# Side-chain replacements in a minibinder against a response regulator domain

The target, a response regulatory domain-containing protein from Gammaproteobacteria: MISSETSPVETRIVIIDDEPQIRKFLDIALRTQKYKTTLCETGYKGLEALATQGADLVILDLGLPDLDGKEVLQELRSWSNVPVIVLSVRADEYEKVALLDAGANDYMTKPFSVQELLARIRVILRNQPIQQEAHIYDDGYLKVDVTQRLVWVEQQPITLTRKEFRWCFKKYAETKQVEF

The starting 64-residue minibinder: DKEEYKELFKELFEEYYNDLPLDDREREAFQSIYEQFENAEGDDEDMEELFQEFLDFLLKEMQQ

The two are predicted to dock like this:
């Protein structure tokens, strides 16, 4: 057995689902695959977590208490291309098409199997090219790449803490009328 | 690893055993699965496979 050194890069999955039993279940299932999870019970908390911590994939339930899941997806797509798998109890063809048009990468109906979900996650993560729609603020003095979480002042790259970047992101979000 | 799966299974067992509307036969099957985990002698891949089957069982019960 070759021990690998701990990789500083862990795959992070954000789970947005208001049912505590489902959130706990998915947390445990994904941890067996060595994914790092962030659990969010509302759409607003999901969007905030994605803005401040980022993620490699999002699992999004439609039945959220604060926002329609489609609204969460639309807001996310105004500043992020992170892959999204939607989970829903309904398989209406119209709703499936509408979610894919809004930017979902995959759609699964309940009931689903854990093995199917994990396989879809693996496929999405393996096939994710760097397709960058530019989510960039640049006024000549301050440049912010929201997707890559990079900041330049007077064309000099600077390193921000997570808290400092969240502050800069809030300024970018205000220019795009994104609410948390 | 084997210890990690046992701990995760224990966490799921405690979380869901009393919350699911299981009849006596289902509860006994649930406890039999728990004992299989405690007595499992396979490698990590065997434990992962057993754990995935257990997760599928739980998810099916929650999605009824």
């Amino acid at each position: 057995m070759i021990s690998s050194e701990t990789s500083p890069v862990e795959t992070r999955i954000v789970i947005i689902d208001d049912e505590p039993q489902i959130r706990k279940f998915l947390d445990i299932a994904l941890r067996t695959q060595k994914y790092k999870t962030t659990l969010c019970e509302t759409g607003y908390k999901g969007l905030e977590a994605l803005a401040t911590q980022g993620a490699d994939l999002v699992i999004l339930d439609l039945g959220l208490p604060d926002l329609d899941g489609k609204e969460v997806l639309q807001e996310l797509r105004s500043w992020s291309n992170v892959p999204v798998i939607v989970l829903s109890v309904r398989a209406d063809e119209y709703e499936k098409v509408a979610l894919l048009d809004a930017g979902a990468n995959d759609y699964m109906t309940k009931p689903f199997s854990v093995q199917e979900l994990l396989a879809r996650i693996r496929v999405i993560l393996r096939n994710q090219p760097i397709q960058q729609e530019a989510h960039i603020y640049d006024d000549g003095y301050l440049k912010v790449d929201v997707t890559q979480r990079l900041v330049w002042v007077e064309q000099q790259p600077i390193t921000l803490t997570r808290k400092e970047f969240r502050w800069c992101f809030k300024k970018y979000a205000e220019t795009k009328q994104v609410e948390f | 690893d084997k210890e990690e799966y046992k701990e995760l299974f224990k966490e799921l067992f405690e979380e869901y055993y009393n919350d699911l509307p299981l009849d006596d036969r289902e509860r006994e099957a649930f406890q039999s699965i728990y004992e299989q985990f405690e007595n499992a002698e396979g490698d990590d891949e065997d434990m992962e496979e057993l754990f995935q089957e257990f997760l599928d069982f739980l998810l099916k019960e929650m999605q009824q």

The site on the target spanned a helical stretch from Gln21 to Gln33, the adjoining Lys34, and a second segment from Lys110 to Leu118. The binder met it with helices 1 and 3. Every structure and outcome here was computed, and none was measured.

Each round altered the binder and compared it with the template, the best design up to that point.

## Round 1: Leu8 to Phe, Glu11 to Asp, Leu59 to Ile

In helix 1, Leu8 rested on target Ile28 and Thr32, and Glu11 formed salt bridges with target Lys24 and Arg31. In helix 3, Leu59 covered target Phe25, Phe112 and Ser113. The variant was a poorer predicted binder. It found no reliable placement, leaving the cause unclear.

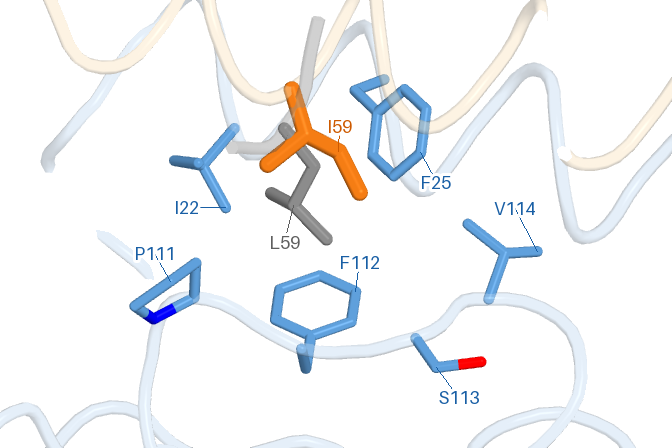
Leu59 to Ile near target Phe25 and Phe112, with the old side chain gray, the new one orange and target residues blue. These views use one predicted model apiece and draw its polar contacts as dashes; the text goes by what most predictions agree on, which may be fewer bonds.

## Round 2: Glu11 to Arg, Glu48 to Leu, Gln52 to Arg

Glu11 held its salt bridges, while in helix 3 Glu48 hydrogen-bonded to target Gln33 and Gln52 grazed the surface nearby. These replacements were predicted to destabilize the complex, and no dependable pose emerged. Arg11 may have repelled target Lys24 and Arg31, and leucine cannot supply Glu48's hydrogen bond.

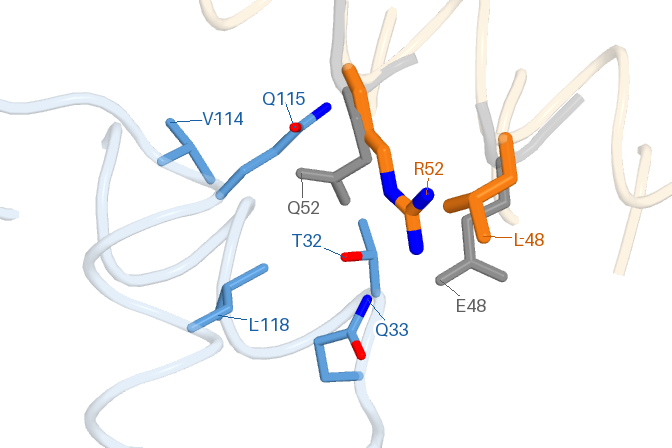
Gln52 to Arg and Glu48 to Leu, laid onto the earlier pose near target Gln33 and Leu118.

## Round 3: Leu12 to Glu

Leu12, in helix 1, leaned on target Ile28. With glutamate there, the design was predicted to bind more weakly. Its placement became uncertain, probably because a charge is costly to bury against isoleucine.

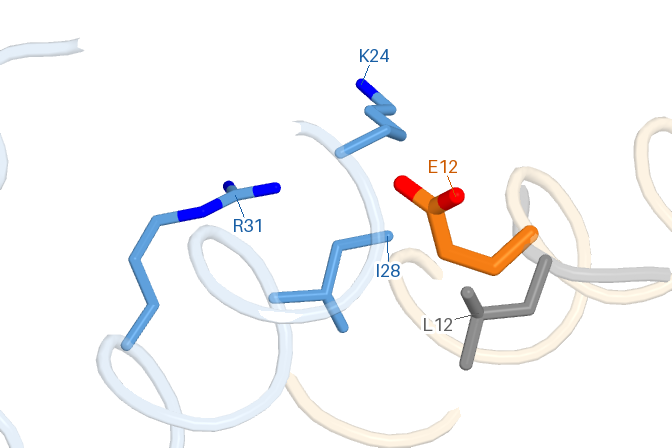
Leu12 to Glu, laid onto the earlier pose near target Ile28.

## Round 4: Tyr16 to Phe

Tyr16, in helix 1, touched target Gln21 and hydrogen-bonded to the backbone of target Gln21 and Phe25. Removing its hydroxyl gave a better predicted binder and a new template. Phe16 packed against target Gln21, Lys24 and Phe25, suggesting that nonpolar contact outweighed the lost bonding. Binder Gln52 also gained a hydrogen bond to target Gln115.

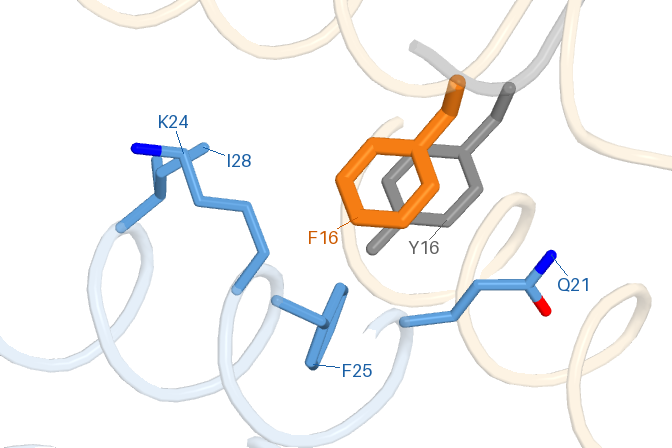
Tyr16 to Phe beside target Gln21, Lys24 and Phe25.

## Round 5: Phe51 to Tyr

Phe51, in helix 3, lay against target Ile28 and Thr32. Predicted binding was essentially unchanged, so the template stood. Tyr51 kept only the Thr32 contact, hinting that this position need not reach Ile28.

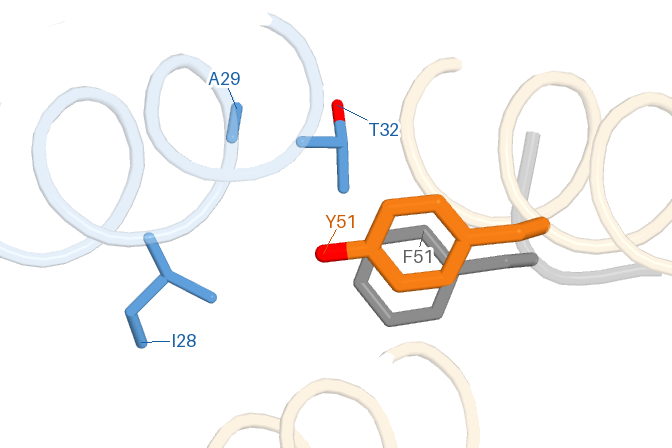
Phe51 to Tyr near target Ile28 and Thr32.

## Round 6: Leu8 to Gln, Leu59 to Val

Leu8 touched target Ile28, Arg31 and Thr32, and Leu59 stretched from target Phe25 to Val114. The pair was predicted to destabilize the complex severely, and no trustworthy pose remained. Making one leucine polar and shortening the other plausibly weakened both helices' grip.

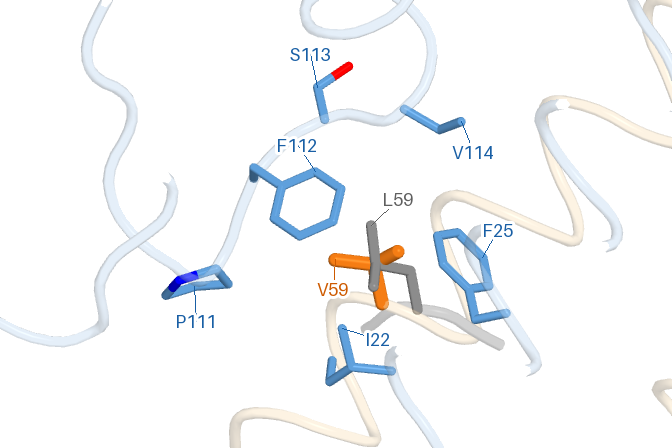
Leu59 to Val near target Phe25, Phe112 and Val114.

## Round 7: Leu12 to Ala, Asp56 to Ser

Leu12 met target Ile28, while Asp56, in helix 3, only brushed target Val114 and Gln115. This variant was predicted to bind more tightly and became the template. Both new residues made only slight contact, and binder Leu8 slipped off Ile28, so the contacts do not explain the gain. Position 12 apparently accepted a small residue more readily than a negative one.

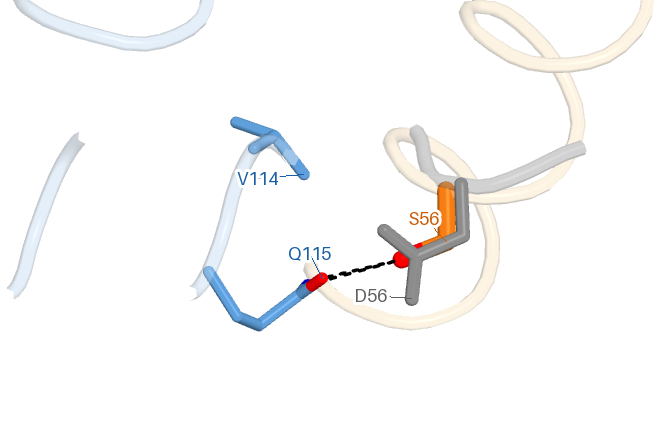
Asp56 to Ser beside target Val114 and Gln115.

## Round 8: Glu15 to Gln, Phe16 to Met

In helix 1, Glu15 lay along target Lys24, and Phe16 covered target Gln21, Lys24 and Phe25. The result was a much poorer predicted binder. Gln15 scarcely reached Lys24, and Met16 lost Gln21. Giving up either the charge near lysine or the flat ring could have been responsible.

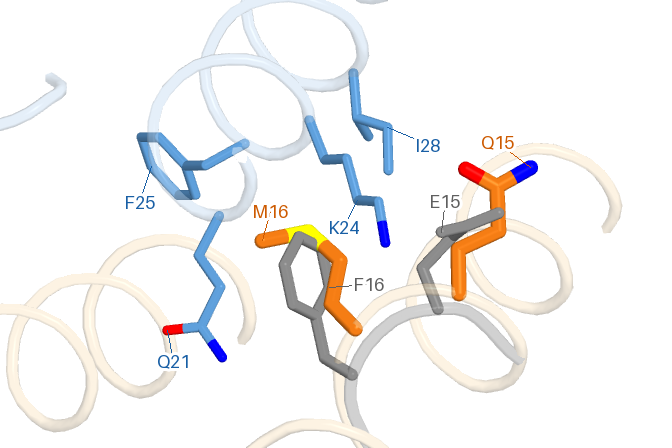
Phe16 to Met and Glu15 to Gln near target Gln21, Lys24 and Phe25.

## Round 9: Leu8 to Met, Leu20 to Val, Gln63 to Lys

Leu8 contacted target Arg31 and Thr32, and loop residue Leu20 skimmed target Gln21. Gln63, in helix 3, rested on target Pro111 and Phe112, hydrogen-bonding to the latter's backbone. Binding was predicted to be far weaker, with no credible pose. Lysine may have been a poor substitute for that amide, though the replacements cannot be separated.

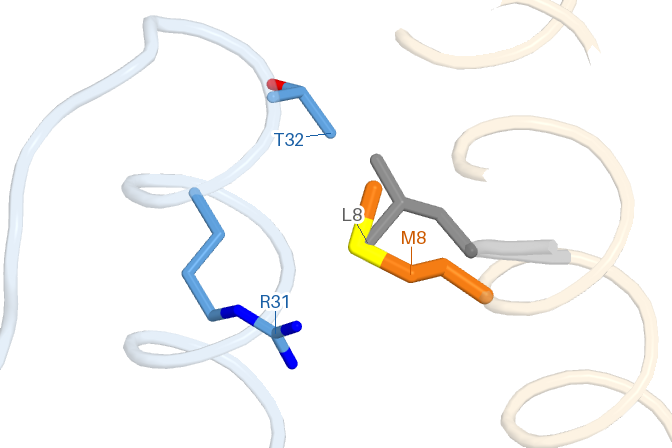
Leu8 to Met near target Arg31 and Thr32.

## Round 10: Asp19 to Ala, Gln52 to Met

Loop residue Asp19 hydrogen-bonded through its backbone to target Gln21, and Gln52 hovered near target Gln115 and Leu118. The replacements were predicted to stabilize the complex, and both entered the template. Ala19 made little contact, but Met52 settled onto target Val114 and Leu118, and binder Leu8 regained Ile28. Covering that hydrophobic patch may have contributed.

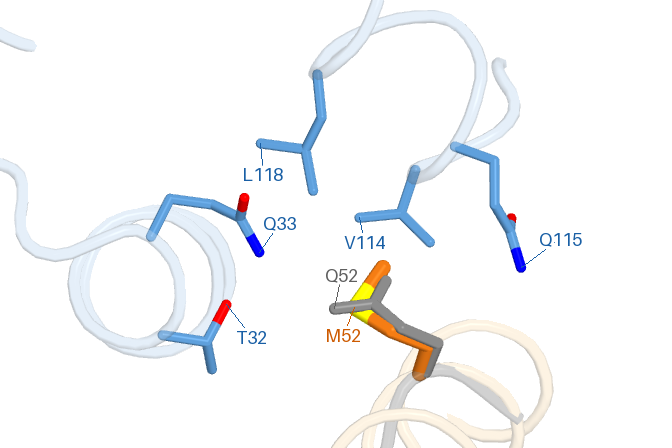
Gln52 to Met beside target Val114 and Leu118.

## Round 11: Met52 to Thr, Leu55 to Ser

Met52 covered target Val114 and Leu118, and its helix 3 neighbor Leu55 sat on target Phe25 and Ala29. The design was predicted to bind much more weakly. Thr52 touched target Gln115 instead, and Ser55 touched Phe25 and Val114. Short polar side chains probably filled this greasy region badly.

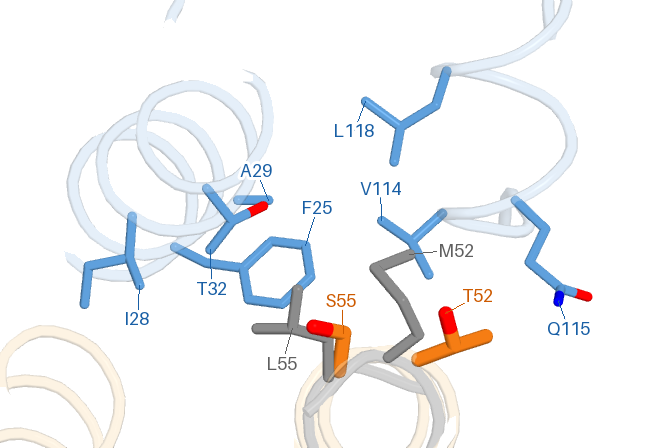
Leu55 to Ser and Met52 to Thr near target Phe25, Val114 and Leu118.

## Round 12: Met52 to Phe, Leu59 to Val

Met52 and Leu59 both touched target Val114, with Leu59 also covering target Phe25, Phe112 and Ser113. A far poorer predicted binder resulted. Both positions lost Val114, Val59 also lost Ser113, and binder Gln63's hydrogen bond to Phe112 disappeared. Shape seemed to matter, since both new residues were still hydrophobic.

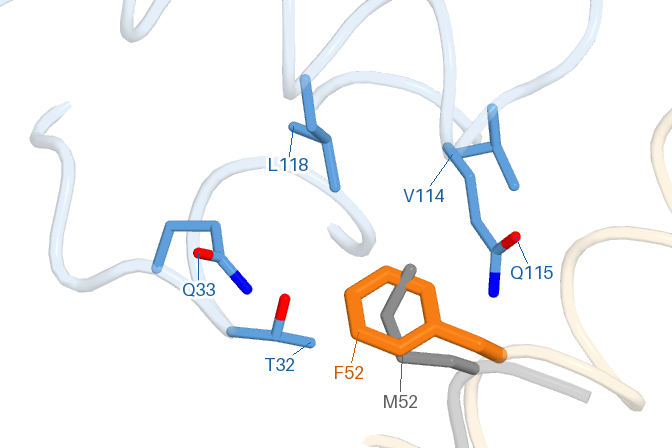
Met52 to Phe near target Val114, Gln115 and Leu118.

## Round 13: Glu11 to Ile, Phe16 to Tyr, Leu55 to Gln

Glu11 paired with target Lys24 and Arg31, while Phe16 and Leu55 both pressed on target Phe25. Together the replacements were predicted to destabilize the complex strongly. Ile11 forfeited the salt bridges, Tyr16 traded packing on Phe25 for backbone hydrogen bonds, and Gln55 put an amide against nonpolar surface. Each could have contributed.

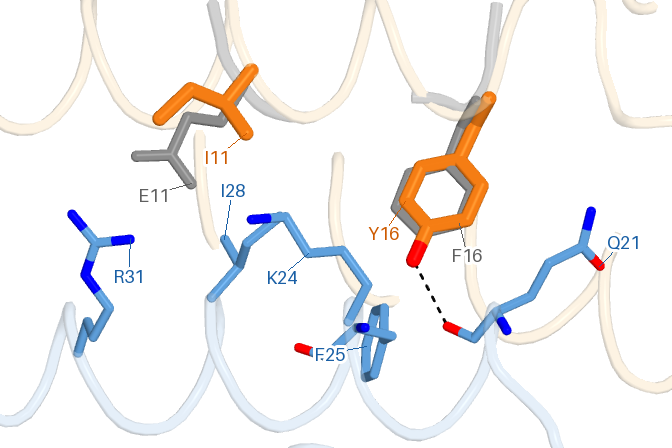
Phe16 to Tyr and Glu11 to Ile near target Lys24, Phe25 and Arg31.

## Round 14: Leu20 to Phe, Leu59 to Ile

Leu20 just reached target Gln21, whereas Leu59 spanned target Phe25, Phe112, Ser113 and Val114. Predicted binding became much weaker. Phe20 remained peripheral, and Ile59 lost Ser113 and Val114, as valine had. Branching close to the backbone may fit poorly here, although position 59 never changed alone.

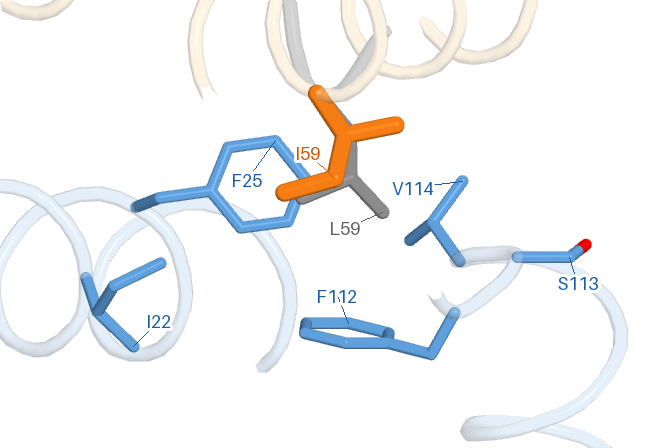
Leu59 to Ile near target Phe25, Ser113 and Val114.

## Round 15: Ala40 to Asn

Ala40 sat in a loop, without lasting target contact. The variant was about as good a predicted binder as the template and was not kept. Asn40 also stayed clear of the target, which likely explains the indifference.

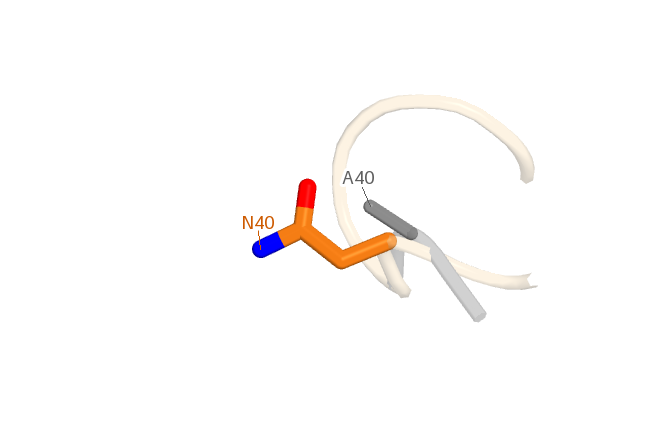
Ala40 to Asn, with no target residue close enough to draw.

## Round 16: Glu4 to Tyr, Glu7 to Gly, Ala29 to Arg

Glu4, in helix 1, formed a salt bridge with target Lys34. Binder Glu7 and Ala29, in helices 1 and 2, had no persistent target contacts. The predicted stability of the complex hardly moved, and the template remained. Tyr4 packed on target Arg31 and Lys34 and hydrogen-bonded to Arg31's backbone, perhaps offsetting the lost salt bridge.

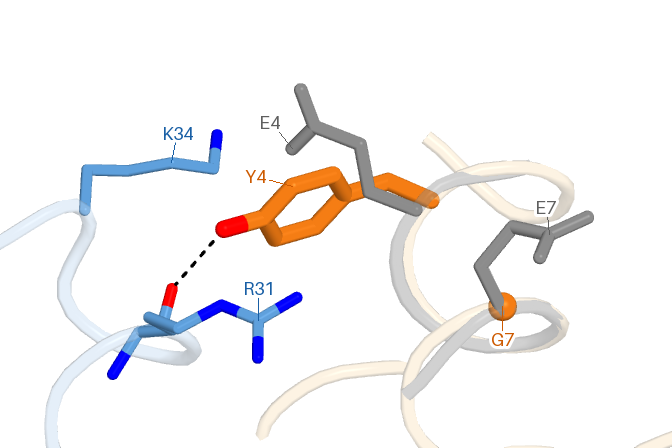
Glu4 to Tyr and Glu7 to Gly, with target Arg31 and Lys34.

## Round 17: Phe51 to Ile, Leu58 to Ile, Met62 to Leu

Along helix 3, Phe51 touched target Ile28 and Thr32, Leu58 touched target Phe25, and Met62 touched target Gln21, Ile22 and Phe25. The trio made a better predicted binder and was carried forward. Ile51 released Ile28, while Ile58 and Leu62 kept their predecessors' partners. Binder Glu11 and Ala12 now packed on Ile28, so helix 1 may have seated more closely.

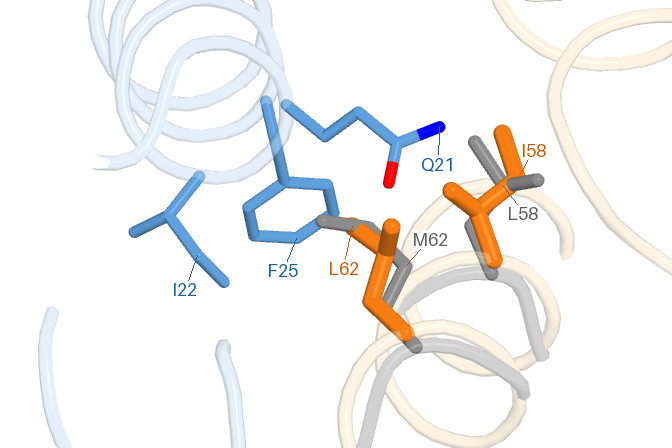
Met62 to Leu and Leu58 to Ile near target Gln21, Ile22 and Phe25.

## Round 18: Leu8 to Ala, Leu62 to Phe

Leu8 lay on target Ile28, Arg31 and Thr32, and Leu62 on target Gln21, Ile22 and Phe25. The variant was predicted to bind far more weakly and lacked a convincing pose. Alanine may have left a gap, or phenylalanine may have crowded the target.

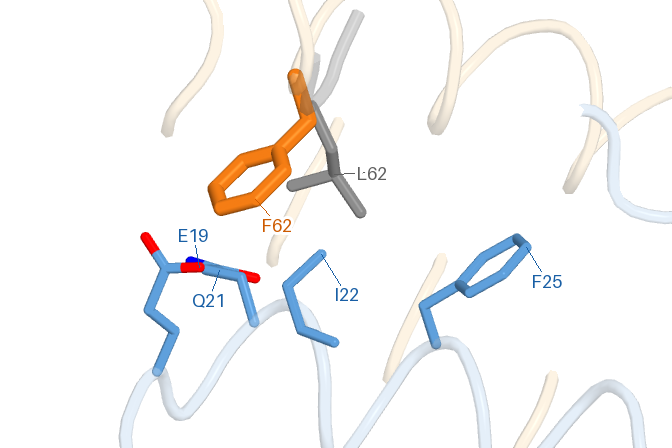
Leu62 to Phe near target Gln21, Ile22 and Phe25.

## What this target wants from a binder

The best design came from round 17: DKEEYKELFKEAFEEFYNALPLDDREREAFQSIYEQFENAEGDDEDMEELIMEFLSFILKELQQ

It carried Ala12, Phe16, Ala19, Ile51, Met52, Ser56, Ile58 and Leu62. It was a far better predicted binder than the start, with a confidently modelled interface.

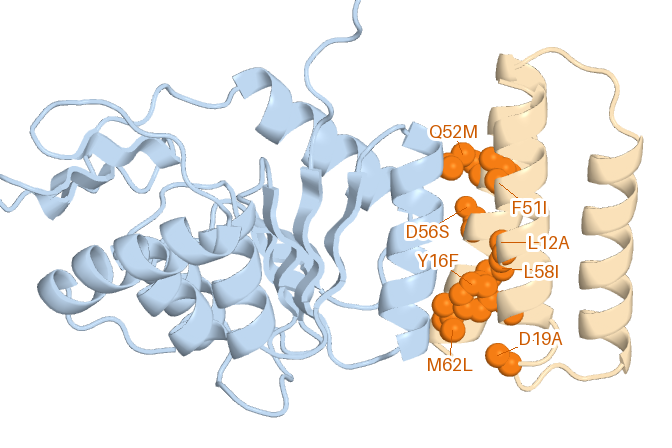
The final complex, with the target pale blue, the binder pale orange and side chains that differ from the start as orange spheres.

The predictions favor hydrophobic side chains around target Phe25, supplied by binder Phe16, Leu55, Ile58, Leu59 and Leu62. At position 16, phenylalanine outperformed tyrosine in a direct comparison. They also favor Leu8 against target Ile28 and Thr32, and Met52 near target Leu118. Every variant replacing Leu8 or Leu59 fared worse, though always with other replacements present.

Around that core, the predictions favor keeping Glu11 between target Lys24 and Arg31, and Gln63 at the backbone of target Phe112. Positions 4, 40 and 51 appeared more forgiving. The things to avoid, as modelled, are glutamate at position 12 and, more tentatively, polar residues at 55, valine or isoleucine at 59, and a bulky ring at 52 or 62.